Scientist: The target is an MmcQ/YjbR family DNA-binding protein from Alteromonadaceae.

Target sequence: MNFEHFIQPFITSEELALSTMMGTSCLRFKGEFVSMYFAKEESLIVKLSPNRVNELIENGEGYEFNYTKKRFKEWVLIPLDFEESFGGYVDEAIDYAKLKVD

Starting nanobody sequence: EVQLQASGGGFVQPGGSLRLSCAASGSTDSIDNIGWFRQAPGKEREFVSAIDLENPSTSYYADSVKGRFTISRDNSKNTVYLQMNSLRAEDTATYYCAPPLVELDDDSDDYWGQGTQVTVSS

Modelled complex:
């Protein structure tokens, strides 16, 4: 999965930017984390409200993210199997980031 | 749960050197990387350097510190070091160490601890 190529159409304003963390590209809105591809789990990470994350998990569309034995309640792993849906989830995550910054 | 403690800060003149330490304790088996971050008053926290604990030859540096800072690991002590040479006034900040993805999560603010102060002034 080439995240930098995939994500480029979504960068439609100066407020949306790619940053690199440890060789991995992350999409941010005014500095707020939006999305990245997490190769270790072959999944897209999108940041959404905790309720929306739980809904996706309950519907079988995503998995919870745990890091250093802490669950990240706003993060959901969307498996590469659902790649056709990635664009929609990125749009949702951008909208969520706008609300958090506002 | 894992605990990371940064130490080794201090006062130094421009051009000087300091070595910071990041000691890991607790449940360290879940940590894949350790990163250094810094925050100056009135600024956002920024990435400084990181090391992959499974492949320590793989290390990362912010452009502003490349060639001056070196990250390394003590294999026997679960400790990561940041050797800071050729220090400048703009390196003045509180330095923190953390597993890097914590920086991207809003709910992990408690993780950052007190950090260690580095002050570069003549």
């Amino acid at each position: 999965m080439n995240f930098e190529h995939f994500i480029q159409p979504f960068i439609t304003s100066e407020e949306l930017a790619l940053s690199t963390m440890m060789g991995t590209s992350c999409l941010r809105f005014k500095g707020e984390f939006v999305s990245m591809y997490f190769a270790k789990e072959e999944s897209l990470i999108v940041k959404l409200s905790p309720n929306r994350v739980n809904e996706l998990i309950e519907n079988g569309e995503g998995y919870e993210f745990n890091y250093t034995k802490k669950r990240f309640k706003e993060w959901v792993l969307i498996p590469l199997d659902f790649e056709e849906s990635f664009g929609g989830y990125v749009d949702e995550a951008i909208d969520y980031a706008k609300l958090k910054v506002d | 749960e894992v605990q990371l403690q940064a130490s080794g800060g201090g006062f130094v003149q421009p051009g000087g050197s300091l070595r910071l330490s990041c000691a890991a304790s607790g449940s360290t088996d879940s940590i894949d990387n350790i990163g250094w971050f810094r925050q100056a008053p009135g600024k956002e926290r920024e990435f400084v350097s990181a090391i992959d604990l499974e492949n320590p030859s793989t290390s990362y540096y912010a452009d502003s510190v490349k060639g001056r800072f070196t990250i390394s690991r003590d294999n026997s002590k679960n400790t990561v070091y940041l050797q800071m040479n050729s220090l400048r006034a703009e390196d003045t900040a509180t330095y923190y160490c953390a597993p890097p993805l914590v920086e991207l999560d809003d709910d992990s603010d408690d993780y950052w601890g007190q950090g260690t102060q580095v002050t570069v002034s003549s």

Colleague: All structures and changes in binding here come from prediction, not measurement.

Scientist: Numbering each chain sequentially, what does tryptophan in place of the binder's Leu101 do?

Colleague: This CDR3 leucine packs against the target's Met36, Phe65 and Tyr67, with a backbone hydrogen bond to Tyr67. Predicted affinity decreases. Tryptophan reaches Met21 but loses Phe65 and that bond, probably because its ring is too bulky. The starting design remains the reference.

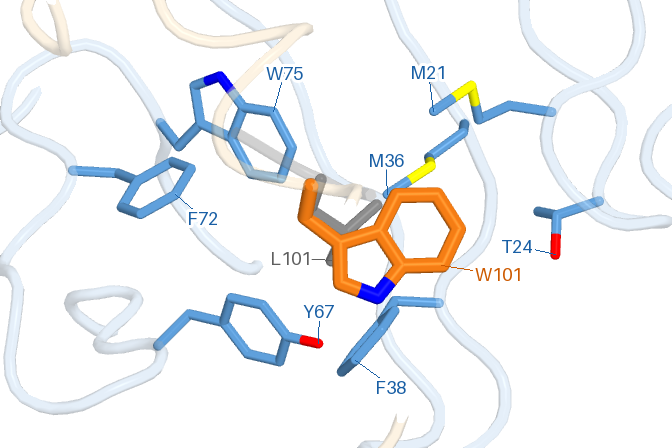
Tryptophan (orange) in place of Leu101 (gray), with target residues including Met21, Met36 and Tyr67 in blue. These views use one predicted model apiece and draw its polar contacts as dashes; some don't hold up in repeat predictions, and the text doesn't count them.

Scientist: What about leucine in place of Asp106, with serine in place of Asp107?

Colleague: In CDR3, Asp106 forms salt bridges with the target's Lys47 and Lys100, while Asp107's backbone hydrogen-bonds to Lys70. Both lie near target carboxylates. The modelled interface deteriorates. Leucine only grazes Glu32 and Lys47, and serine finds no lasting partner. Losing polar bonds may explain it, though neither replacement is isolated.

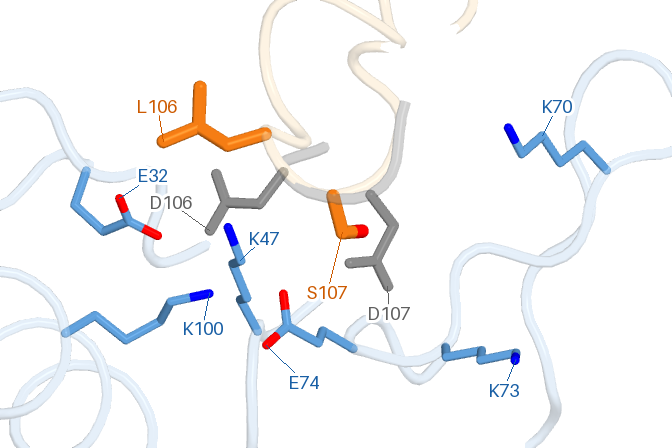
Leucine and serine in place of Asp106 and Asp107, with the target's Lys47, Lys70 and Lys100.

Scientist: And tyrosine in place of Pro100, plus phenylalanine in place of Glu103?

Colleague: These CDR3 residues provide packing on the target's Met22 and a salt bridge to Arg28, respectively. The pair is predicted to be harmful. Tyrosine adds Met21, but phenylalanine makes no consistent contact. The missing salt bridge or the loss of proline's rigidity could be responsible.

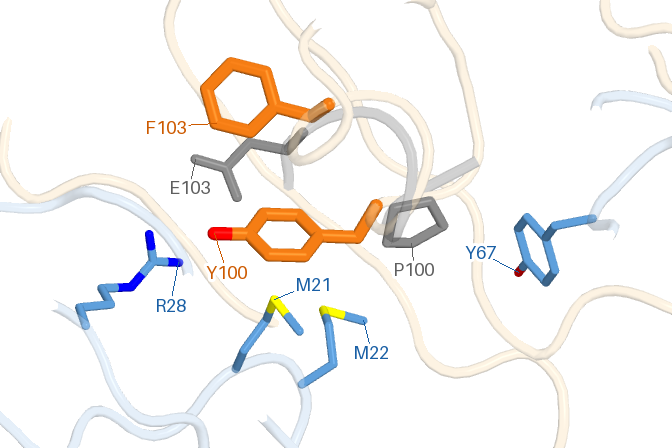
Tyrosine and phenylalanine in place of Pro100 and Glu103, with the target's Met21, Met22 and Arg28.

Scientist: How does methionine in place of Leu104 fare?

Colleague: Leu104, also in CDR3, nestles against the target's Met21, Phe33 and Trp75. Predicted affinity is lower. Methionine touches the same residues, so the contacts don't explain it; perhaps its more flexible chain costs more to hold still.

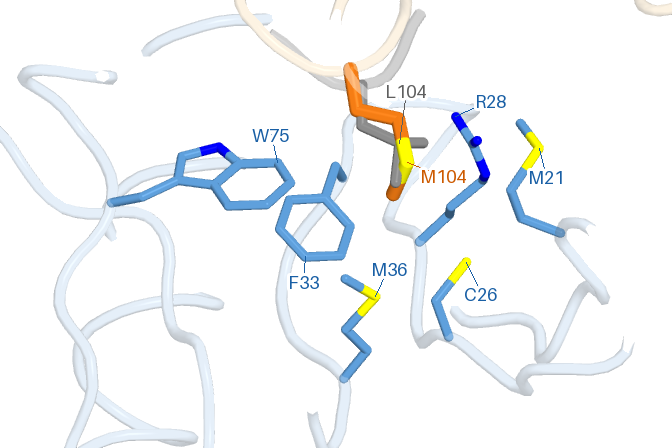
Methionine in place of Leu104, with the target's Met21, Phe33 and Trp75.

Scientist: What happens with isoleucine in place of Leu101?

Colleague: That leucine rests on the target's Met36, Phe65 and Tyr67. The replacement is predicted to destabilize the complex. Isoleucine gains Met21, Phe38 and Trp75, but loses Met36 and, like tryptophan, the backbone bond to Tyr67. Leucine's shape apparently positions the backbone better, and extra neighbours don't compensate.

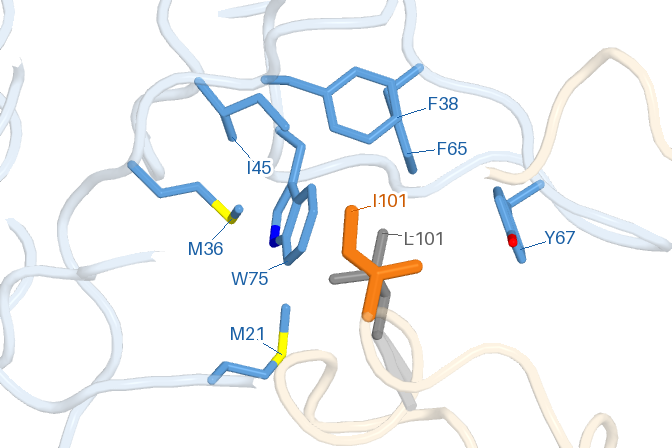
Isoleucine in place of Leu101, with the target's Phe38, Phe65, Tyr67 and Trp75.

Scientist: And glutamine in place of Val102?

Colleague: This CDR3 valine lies against the target's Tyr67. Predicted affinity decreases. Glutamine just brushes Tyr67 and Phe72, and the binder's Asp32 and Asp107 lose their hydrogen bonds. A compact nonpolar group probably suits the aromatic surface better.

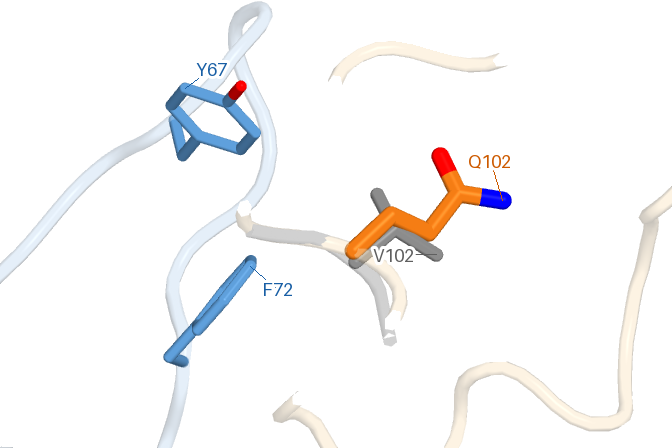
Glutamine in place of Val102, with the target's Tyr67 and Phe72.

Scientist: In CDR1, what does arginine in place of Ser30 do?

Colleague: Ser30 touches the target's Thr68 and Lys69. The modelled interface deteriorates. Arginine settles on nothing, and the binder's Asp32 loses its bond to Tyr67. A positive charge may be unwelcome beside this lysine-rich loop.

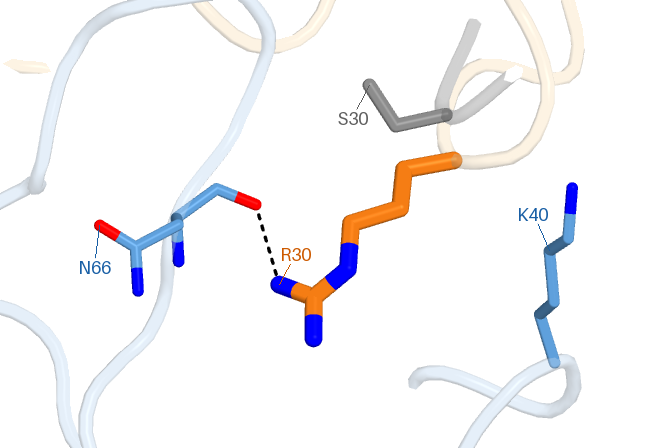
Arginine in place of Ser30, the old binder overlaid on the new pose, with the target's Lys40 and Asn66.

Scientist: What about tyrosine in place of Asp105?

Colleague: This CDR3 aspartate packs on the target's Phe72, near the like-charged Glu74. The replacement is predicted to be harmful. Tyrosine keeps Phe72, adds Trp75 and hydrogen-bonds to the backbone of Lys73, which leaves the outcome hard to explain. The binder's Leu104 does lose Met21, so the ring may displace its neighbour.

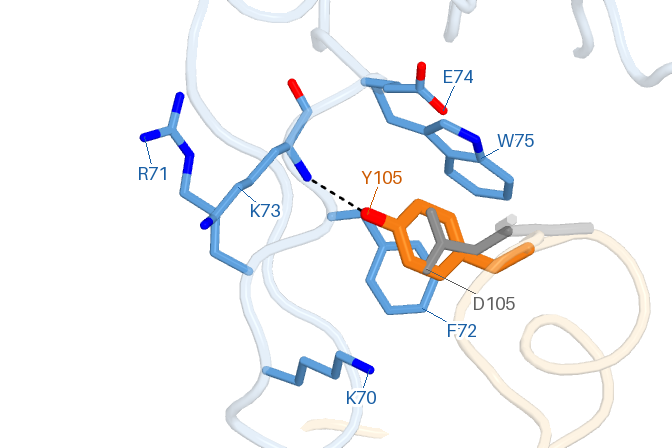
Tyrosine in place of Asp105, with the target's Phe72, Lys73 and Trp75.

Scientist: Suppose threonine goes in place of both Ser27 and Ser30?

Colleague: Both CDR1 serines touch the target's Lys69, and Ser30 also meets Thr68. Predicted affinity is essentially unchanged. Thr27 has no regular contact and Thr30 keeps only Lys69, suggesting that the lost contacts contribute little. The reference stays the same.

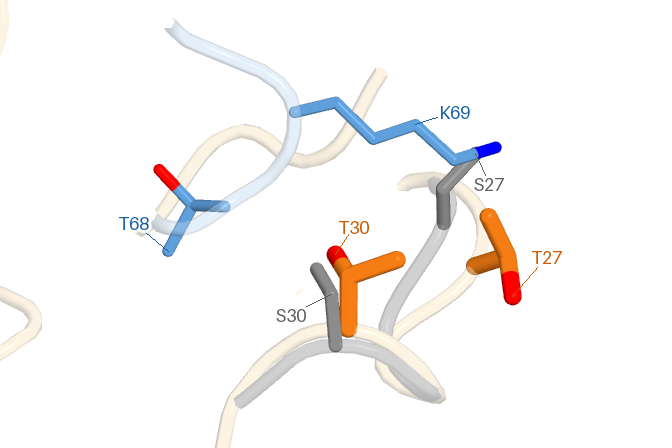
Threonines in place of Ser27 and Ser30, with the target's Thr68 and Lys69.

Scientist: And phenylalanine in place of Asp32?

Colleague: From CDR1, Asp32 makes a salt bridge with the target's Lys40 and a hydrogen bond to Tyr67. Predicted affinity decreases sharply. No reliable binding pose emerges, plausibly because phenylalanine can supply neither polar interaction.

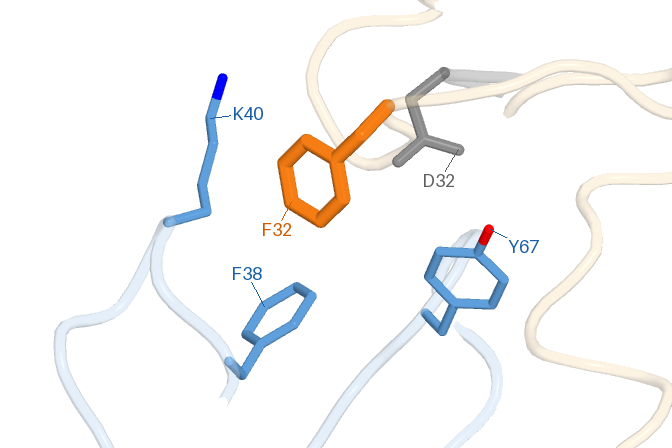
Phenylalanine in place of Asp32, with the target's Phe38, Lys40 and Tyr67.

Scientist: How about glutamate in place of Leu101?

Colleague: The leucine's partners are the target's Met36, Phe65 and Tyr67. This is predicted to destabilize the complex severely. The binder has no dependable placement, and burying a charge among those nonpolar side chains is the likely problem.

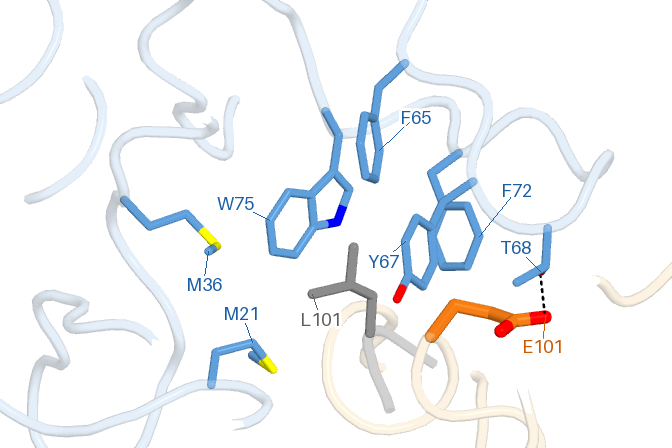
Glutamate in place of Leu101, with the target's Met36, Phe65 and Tyr67.

Scientist: What follows from isoleucine in place of Pro100 and valine in place of Leu104?

Colleague: Pro100 contacts the target's Met22, and Leu104 contacts Met21, Phe33 and Trp75. Predicted affinity is far lower. The pose is too uncertain to assign contacts. Removing proline may loosen CDR3, and valine may fit poorly, but this step cannot separate those effects.

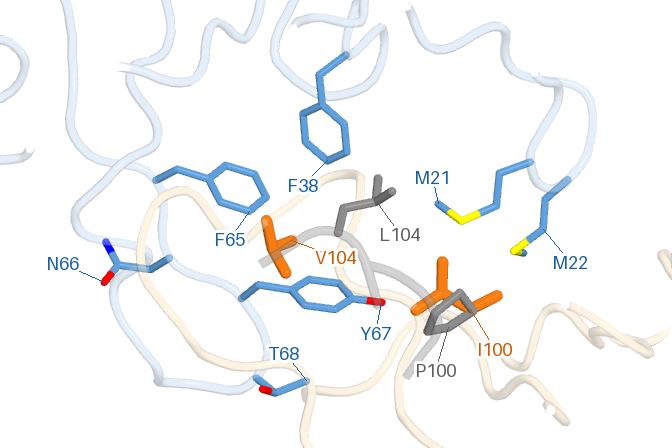
Isoleucine and valine in place of Pro100 and Leu104, overlaid on the reference pose, with the target's Met21 and Met22.

Scientist: And phenylalanine in place of Asp107?

Colleague: Asp107 sits near the target's Glu74 and bonds to Lys70 through its backbone. The replacement is predicted to be very harmful. No convincing pose results, so the cause is unclear; a large nonpolar ring may disturb the loop in these charged surroundings.

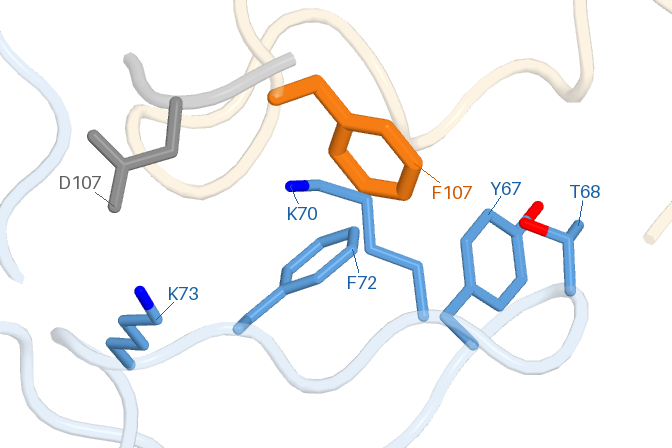
Phenylalanine in place of Asp107, overlaid on the reference pose, with the target's Lys70, Phe72 and Lys73.

Scientist: What about tyrosine in place of Ser30, with serine in place of Asp106?

Colleague: Ser30 touches the target's Thr68 and Lys69. Asp106 pairs with Lys47 and Lys100, but lies close to Glu32 and Glu74. Predicted affinity increases, and this design becomes the reference. Tyrosine keeps both of Ser30's partners, while Ser106 hydrogen-bonds to Lys47, Glu74 and Lys100. The binder's Leu104 gains Met36 and a backbone bond to Lys47. Serine may preserve polar bonding without charge repulsion, though either replacement could account for the gain.

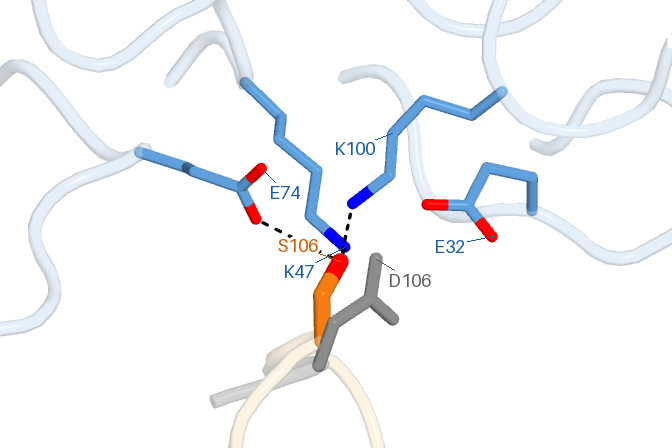
Serine in place of Asp106, with the target's Glu32, Lys47, Glu74 and Lys100.

Scientist: On that reference, what does arginine in place of Tyr111 do?

Colleague: Tyr111, late in CDR3, leans on the target's Lys70. The modelled interface improves, so Arg111 is carried into a new reference. It hydrogen-bonds to Thr68, although the binder's Leu104 loses its bond to Lys47. The long side chain's polar tip probably offers more than the ring's packing did.

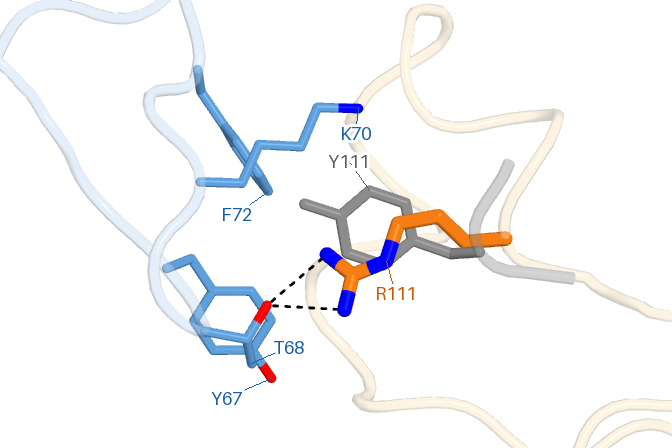
Arginine in place of Tyr111, with the target's Thr68 and Lys70.

Scientist: And serine in place of Asp32?

Colleague: In the current reference, Asp32 hydrogen-bonds to the target's Tyr67. Predicted affinity is much lower. Serine hardly reaches Lys40 and loses Tyr67, while the binder's Tyr30 shifts from Thr68 and Lys69 to Phe38. Taken with the phenylalanine result, this suggests the carboxylate helps hold CDR1 in position.

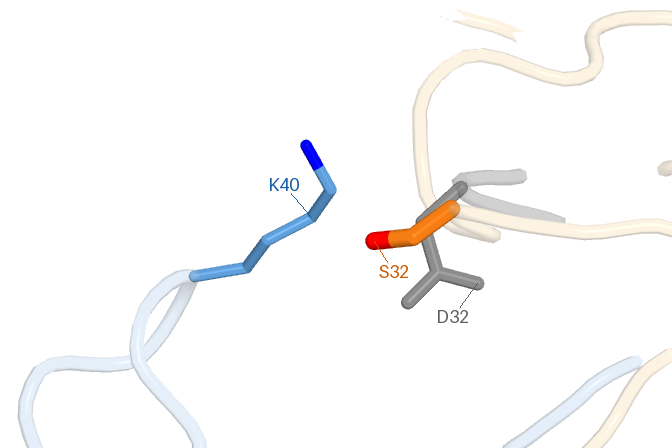
Serine in place of Asp32, the old binder overlaid on the new pose, with the target's Lys40.

Scientist: Which design comes out best overall?

Colleague: The one carrying Tyr30, Ser106 and Arg111. Its predicted affinity is far higher than the starting design's, though confidence in the modelled interface is moderate.

Final sequence: EVQLQASGGGFVQPGGSLRLSCAASGSTDYIDNIGWFRQAPGKEREFVSAIDLENPSTSYYADSVKGRFTISRDNSKNTVYLQMNSLRAEDTATYYCAPPLVELDSDSDDRWGQGTQVTVSS

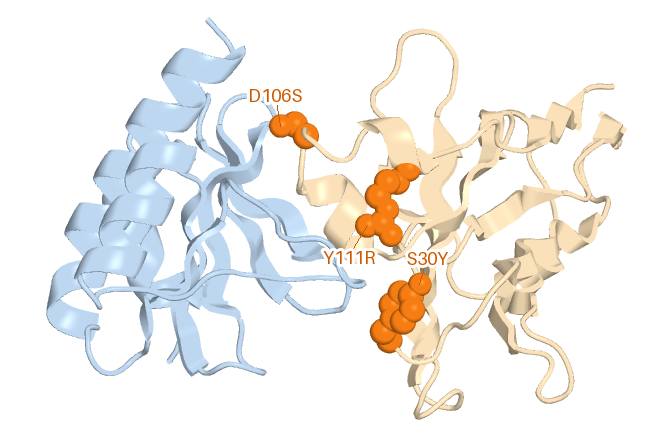
The final complex, with the target pale blue, the binder pale orange and side chains differing from the start as orange spheres.

Scientist: So what does this target want from a binder?

Colleague: The predictions favor a closely fitted nonpolar CDR3 core. The binder's Leu101 and Val102 cover the target's Tyr67, and Leu104 sits among Met21, Phe33, Met36 and Trp75. Pro100, Asn33 and framework residues meet the target's Met22.

Around that core, they favor polar side chains: the binder's Asp32 for Tyr67, Arg111 for Thr68 and Ser106 for Lys47 and Lys100, with Glu103 facing Arg28. The evidence for Pro100, Glu103, Ser106 and Tyr30 comes only from paired replacements.

They argue against reshaping either leucine, even conservatively, and against charge at binder position 101, glutamine at 102, arginine at 30, losing Asp32, or aromatic rings at 105 and 107. Here, touching more target residues appears to matter less than preserving the fit and its hydrogen bonds.